The target is a bacterial regulatory protein of the MerR family, from Pseudomonadota, and the sequence used here may be just one domain of it. The site combines an extended stretch near its N-terminus with the faces of several nearby helices.

Target sequence: MNNLTVLTGIIVEENDCFTLAELSRACDMPAEWILALVEEGVIEPVGSEDGHWQFSGRCLRRVRIIQRLESDLGLNLAGAALALELLEEVESLRNRIAVLER

The starting design is a 66-residue minibinder: SFYDDLEELLRQFREIKRNEKDPDEIERKLRERYEEFARKYPGRVELEILRVGGRVIAFLWVRENN

Predicted structure:
Amino acid sequence: MNNLTVLTGIIVEENDCFTLAELSRACDMPAEWILALVEEGVIEPVGSEDGHWQFSGRCLRRVRIIQRLESDLGLNLAGAALALELLEEVESLRNRIAVLER
Amino acid sequence: SFYDDLEELLRQFREIKRNEKDPDEIERKLRERYEEFARKYPGRVELEILRVGGRVIAFLWVRENN
């Protein structure tokens, strides 16, 4: 039996901006798949103005985490999205605990 | 602690990205810092580096089941 290990992605360039094409290439997924994530509210473009959406490194991080959850754990999109929200909450709580234990 | 050291690794990664412009040098320094970290915490974190439009983007994948 495989011992599945959950990996939590951390991107260090959170303030970088990406076009839809760049995000599609970075994730190795069609732009239509990225747009479906926008439609479902999983990611949100930053500073969309006059014809071209921009996506933050946070968006890239979220998409990559979803991809790993689907590939490594076999989750469907809904399950991956829920797991992502929970992982982000755990990260927030761990940060608060680390401050208290300093 | 592991999370304190991970936070410091991330700080170092941000500093490298801020201070370097050559993508090859960025990747080299990121990998060097990661290897130091991984020797202390083997199997706990995986480094993935992507090149997007000539930019170096780093992911640290943390194993939560260890």

The binder's second strand lies along the target's Thr8, Ile10 and Val12, making backbone hydrogen bonds, with its first strand and first helix also at the interface. All the structures and binding effects here come from prediction, with nothing measured in a lab. Each trial changes the running best, which is initially this design.

The first trial is D4T+E48F. The binder's Asp4 has no steady contact, while its Glu48, on the first strand, forms a salt bridge with the target's Arg64. The variant is predicted to underperform the running best by a wide margin. No reliable pose emerges, so there are no new contacts to read. Phenylalanine cannot pair with arginine's charge, a plausible cost, though the helix change may contribute.

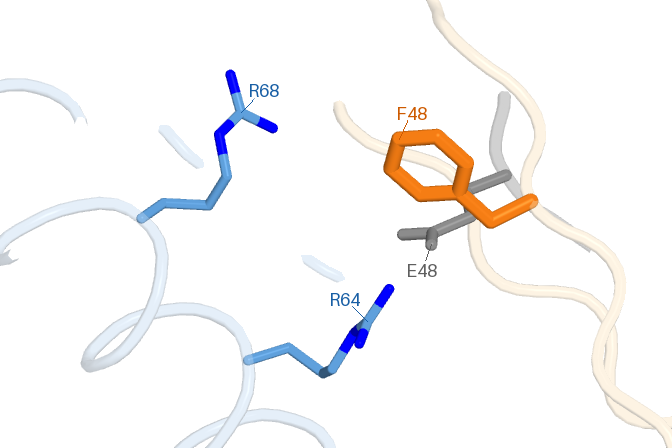
E48F near the target's Arg64 and Arg68, with the old side chain in gray, the new one in orange and target residues in blue. Here and below, any dashes link polar atoms that lie close in one sampled model; some don't hold up in repeat predictions, and the text doesn't count them.

Next comes D4I+W61E. Besides Asp4, this replaces the binder's Trp61, which reaches from the second strand to the target's Thr8, Gly9, Arg64, Ile65 and Arg68. The predicted complex is likely looser than with the running best. Again the pose is uncertain. Glutamate might seem a good partner for arginines, but it probably cannot replace a broad ring lying against them.

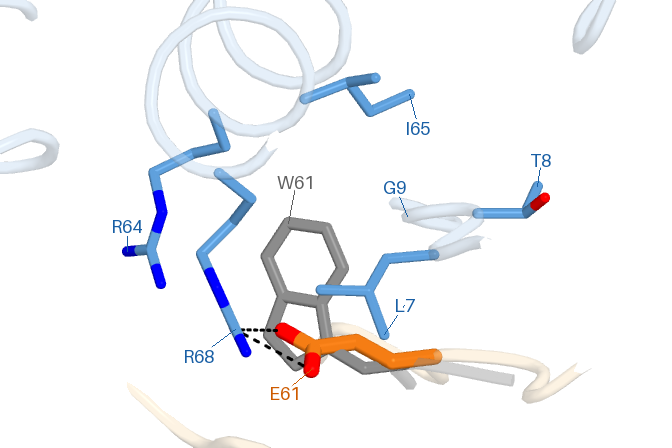
W61E among the target's Leu7, Thr8, Gly9, Arg64, Ile65 and Arg68.

I57Y+W61F changes that tryptophan along with the binder's Ile57, which rests on the target's Ile11, Phe18 and Leu60. As I read the prediction, this is a loss for binding. Tyr57 trades the target's Ile11 for a hydrogen bond to its Asp16, and Phe61 keeps only its Arg68. The smaller ring may cover too little, although both changes could matter.

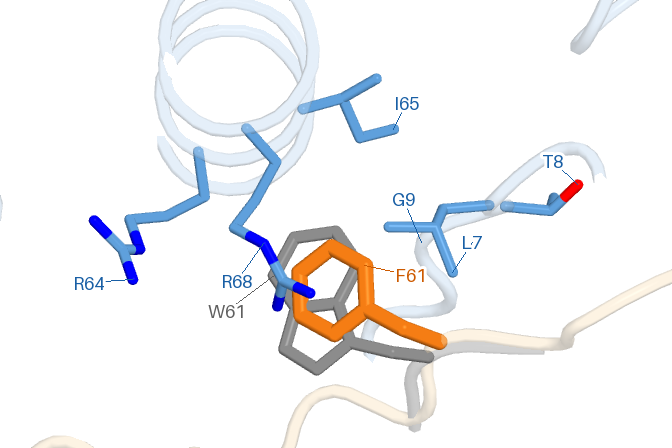
W61F with the target's Leu7 to Gly9, Arg64, Ile65 and Arg68.

F59S replaces a second-strand ring that sits against the target's Ile11, Leu60, Arg61 and Arg64. The modelled binder underperforms the running best. Serine only grazes the target's Gly9 to Ile11 and no longer reaches the helix. With just one change, the lesson is clearer: this spot seems to need nonpolar bulk.

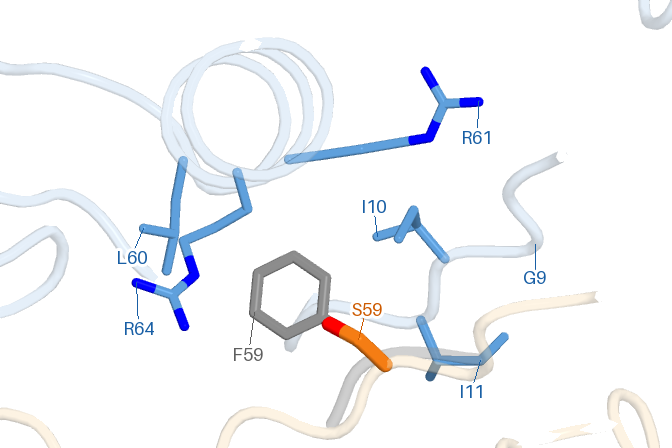
F59S between the target's Gly9 to Ile11 and its Leu60, Arg61 and Arg64.

In L6M+A58Q, the binder's Leu6 starts out brushing the target's Ile10, and its Ala58 makes backbone hydrogen bonds to the target's Val12 and Glu13. The predicted complex is likely no different in strength from the running best. Met6 settles against that isoleucine, while Gln58 loses the hydrogen bonds. Gains and losses may cancel, and neither change is kept.

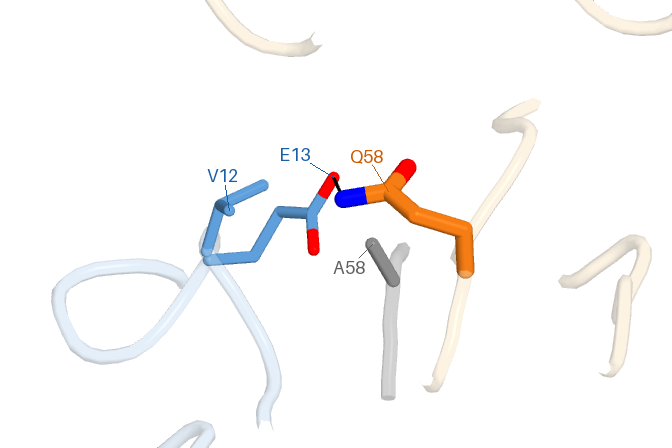
A58Q beside the target's Val12 and Glu13.

K17R alters a lysine on the binder's helix that leans on the target's Glu13 and forms a salt bridge with it. I see the computed result as a non-event for binding. Arginine still touches Glu13 but pairs with the target's Asp16, apparently exchanging one charge pair for an equivalent.

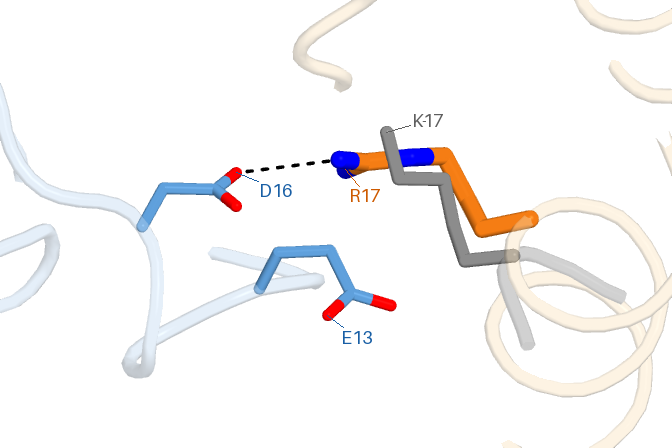
K17R with the target's Glu13 and Asp16.

K17I takes the same lysine, Glu13's salt-bridge partner, and removes its charge altogether. The binder is predicted to perform like the running best. Isoleucine lies against the target's Val12 instead, suggesting that the bridge is worth little or that nonpolar contact can stand in for it.

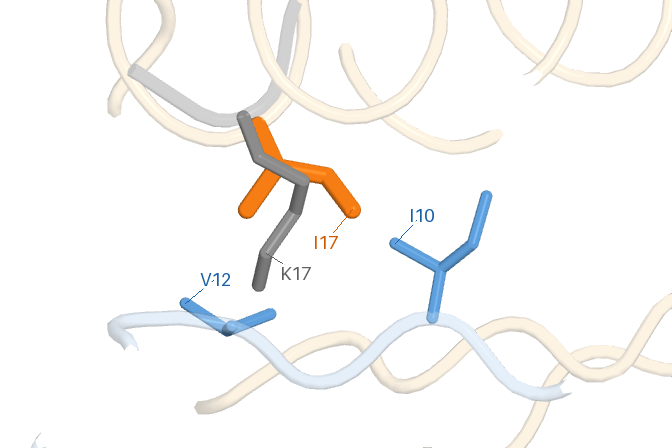
K17I near the target's Ile10 and Val12, with the old binder laid onto the new pose.

V56R+W61N pairs the binder's Val56, which only skims the target's Glu13, with Trp61 and its broad footprint across the target's strand and helix. The complex is expected to be looser than with the running best. Arg56 gets no better hold, and Asn61 hardly reaches the target's Thr8, Gly9 and Arg68. Each replacement of Trp61 so far has had a companion change, but together they point to the large ring.

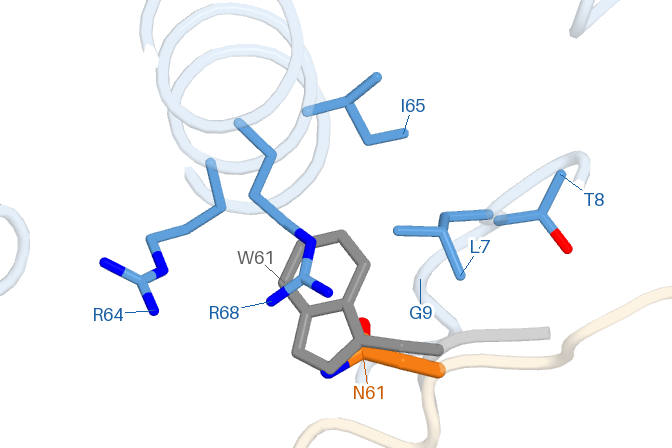
W61N facing the target's Leu7 to Gly9, Arg64, Ile65 and Arg68.

E46F+R55L removes two charges. The binder's Glu46 pairs with the target's Arg68, while its Arg55 pairs with the target's Glu22, lies on Phe18 and hydrogen-bonds to the backbone of Cys17. To my eye, the prediction shows a loss for binding. Phe46 finds the target's Leu7, and Leu55 scarcely meets its Phe18. The new nonpolar contact probably cannot repay the lost polar ones.

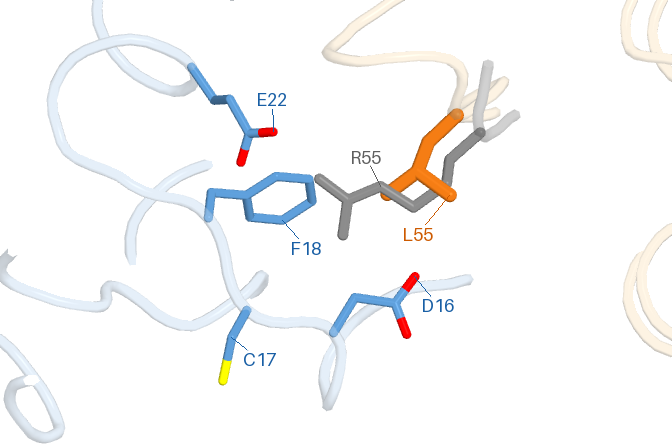
R55L by the target's Asp16, Cys17, Phe18 and Glu22.

K17I+N65G again replaces the lysine paired with the target's Glu13, plus a loop asparagine that lightly touches the target's Thr5. The modelled binder performs like the running best. Ile17 returns to the target's Val12, Gly65 makes little contact, and the binder's Arg18 takes over the bridge to Glu13, which may cushion the change. The starting design remains the running best.

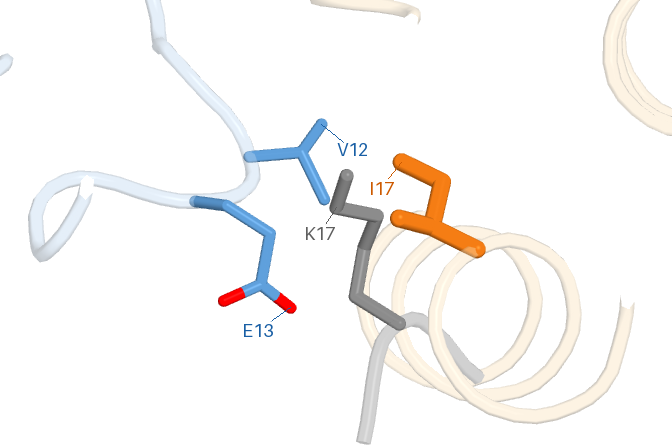
K17I beside the target's Val12 and Glu13.

F13Y+E64W changes a ring on the binder's helix that touches the target's Val12, and a loop glutamate that hydrogen-bonds to the target's Thr8 and pairs with its Arg94. The predicted complex is likely tighter than with the running best, and both changes carry forward. Tyr13 makes only glancing contact. Trp64 spreads over the target's Val6, Leu87, Val90 and Arg94, with a backbone hydrogen bond to Val6. Covering this largely nonpolar patch is the likelier explanation, though the changes are not tested separately.

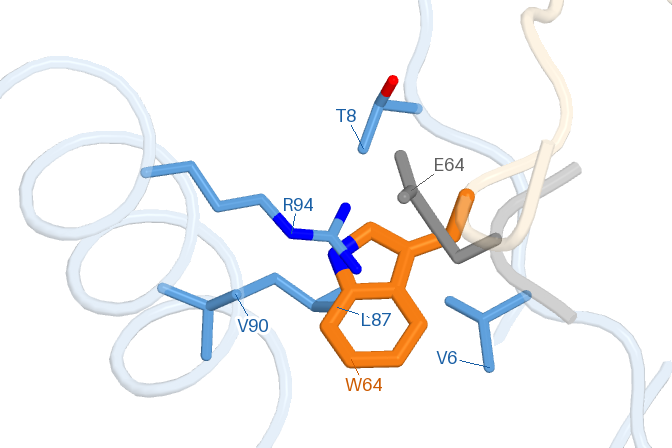
E64W with the target's Val6, Thr8, Leu87, Val90 and Arg94.

L60F changes the binder's Leu60, whose backbone hydrogen-bonds to the target's Ile10. The way I see it, this is a predicted gain for binding, and it joins the running best. The backbone bond stays, and the binder's Tyr13 now presses on the target's Val12 and Glu13, hydrogen-bonding to the latter. The benefit may be indirect, with the larger ring helping to seat the binder's helix.

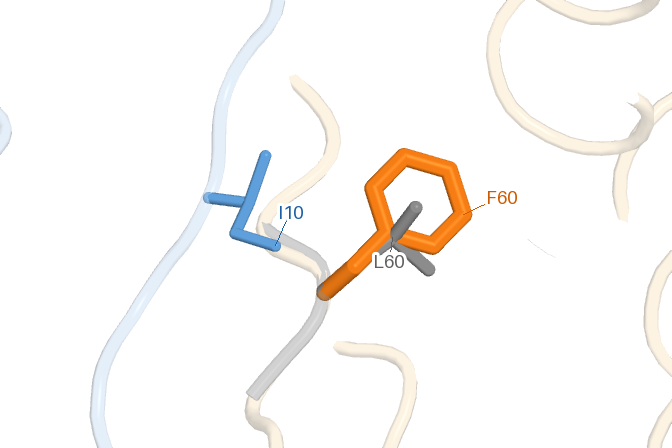
L60F next to the target's Ile10.

E46D+V62P involves the binder's glutamate paired with the target's Arg68, and a valine whose backbone hydrogen-bonds to the target's Thr8. The binder is predicted to underperform the running best. The shorter Asp46 loses the salt bridge, and Pro62 touches the target's Ile10 but loses the backbone bond. Proline has no amide hydrogen to donate, so it suits paired strands poorly. Either loss could account for the result.

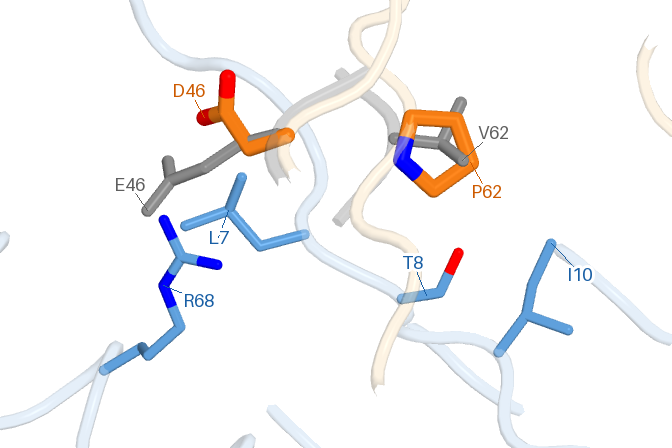
V62P and E46D with the target's Leu7, Thr8, Ile10 and Arg68.

I57W+A58G changes neighbors on the second strand. The binder's Ile57 now rests on the target's Glu13 and Phe18, and its Ala58 makes only faint contact. The predicted complex is likely far looser than with the running best. Trp57 adds a hydrogen bond to the target's Asp16, but the binder's Tyr13 and Lys17 lose their polar links to Glu13, and its Val52 leaves the target's Phe18. The big ring may crowd this corner, while glycine may loosen the strand.

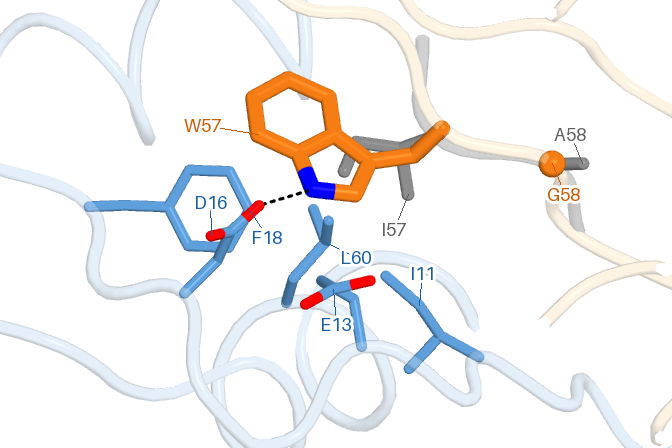
I57W and A58G near the target's Ile11, Glu13, Asp16, Phe18 and Leu60.

R63D+N65R flanks the binder's Trp64. Its Arg63 lies on the target's Thr5 and Leu7, and its Asn65 has no steady contact. I read this as a predicted gain for binding, and the pair carries forward. Neither new side chain does more than brush the target, so their own contacts do not explain it. Elsewhere, Trp64 gains a backbone hydrogen bond to the target's Arg94, and the binder's Leu50 and Ile57 meet the target's Arg64 and Leu60, respectively, hinting at a better overall fit.

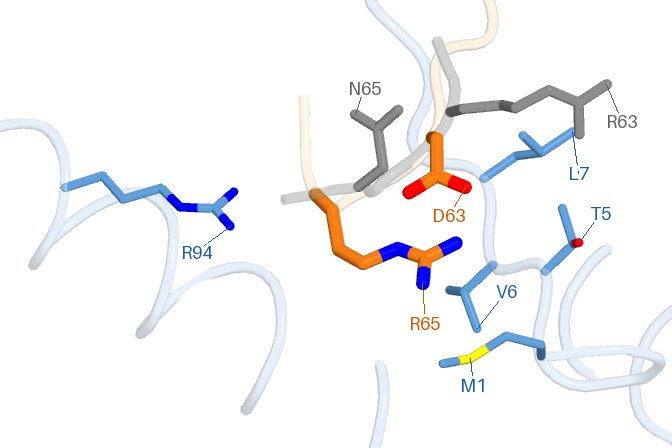
R63D and N65R with the target's Met1, Thr5, Val6, Leu7 and Arg94.

V52I+W64L changes a first-strand valine nestled against the target's Phe18, Glu22 and Ala26, and the tryptophan covering the target's Val6, Leu87 and Val90. The modelled binder underperforms the running best. Ile52 keeps its predecessor's contacts and adds the target's Leu60. Leu64 holds the target's Val6 and touches Thr8 but loses the helix, so its shorter reach is the more likely cause.

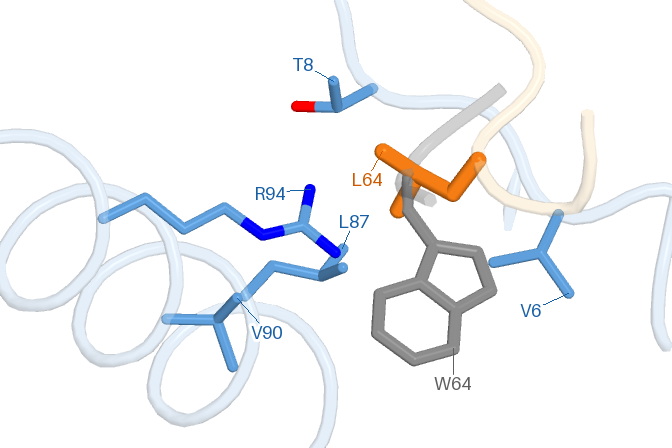
W64L with the target's Val6, Thr8, Leu87, Val90 and Arg94.

Y13S+V52H replaces the tyrosine that engages the target's Val12 and Glu13, and the valine against its Phe18, Glu22 and Ala26. The complex is predicted to be far looser than with the running best. Ser13 keeps only Val12, and His52 leaves Phe18 and Ala26 for the target's Glu22 and Arg25. Shrinking the ring and putting a polar residue in a snug, partly nonpolar spot may both hurt.

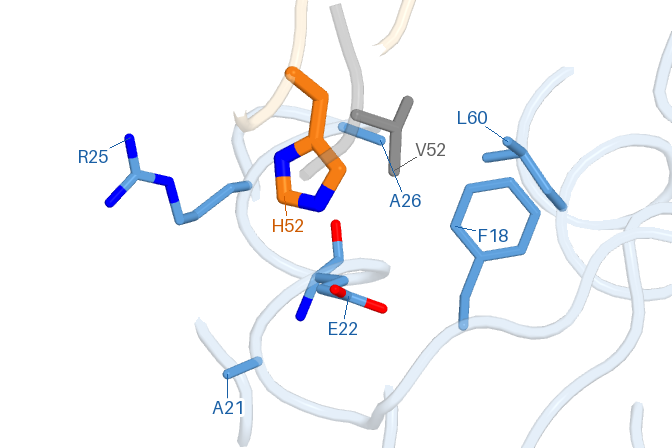
V52H near the target's Phe18, Ala21, Glu22, Arg25, Ala26 and Leu60.

The best design overall carries F13Y+L60F+R63D+E64W+N65R. It is predicted to bind far better than the start, with a confidently modelled interface.

Final sequence: SFYDDLEELLRQYREIKRNEKDPDEIERKLRERYEEFARKYPGRVELEILRVGGRVIAFFWVDWRN

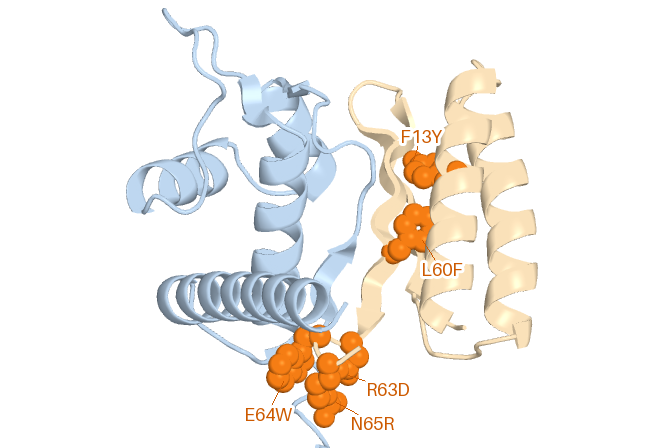
The final complex, with the target in pale blue, the binder in pale orange and side chains that differ from the start as orange spheres.

For this target, the predictions favor a binder strand whose backbone pairs with the target's Val6, Thr8 and Ile10, and which carries large aromatic side chains. The binder's Phe59 and Trp61 lie against the helix bearing the target's Arg64, its Phe60 sits by the target's Ile10, and its Trp64 covers the target's Val6, Leu87 and Val90. Near the target's Phe18, they favor modest aliphatic residues, the binder's Val52 and Ile57.

Around that core, the favored design has the binder's Glu46, Glu48 and Arg55 pairing with the target's Arg68, Arg64 and Glu22, respectively, and its Tyr13 reaching the target's Glu13. Binder position 17 accepts charged or nonpolar residues. The predictions argue against shrinking the rings at binder positions 13, 59, 61 and 64, adding rings at 52 or 57, giving up those salt bridges, or putting proline or glycine in the paired strand. Most of these warnings come from paired changes, so the evidence is most direct for Phe59 and Phe60, each tested alone.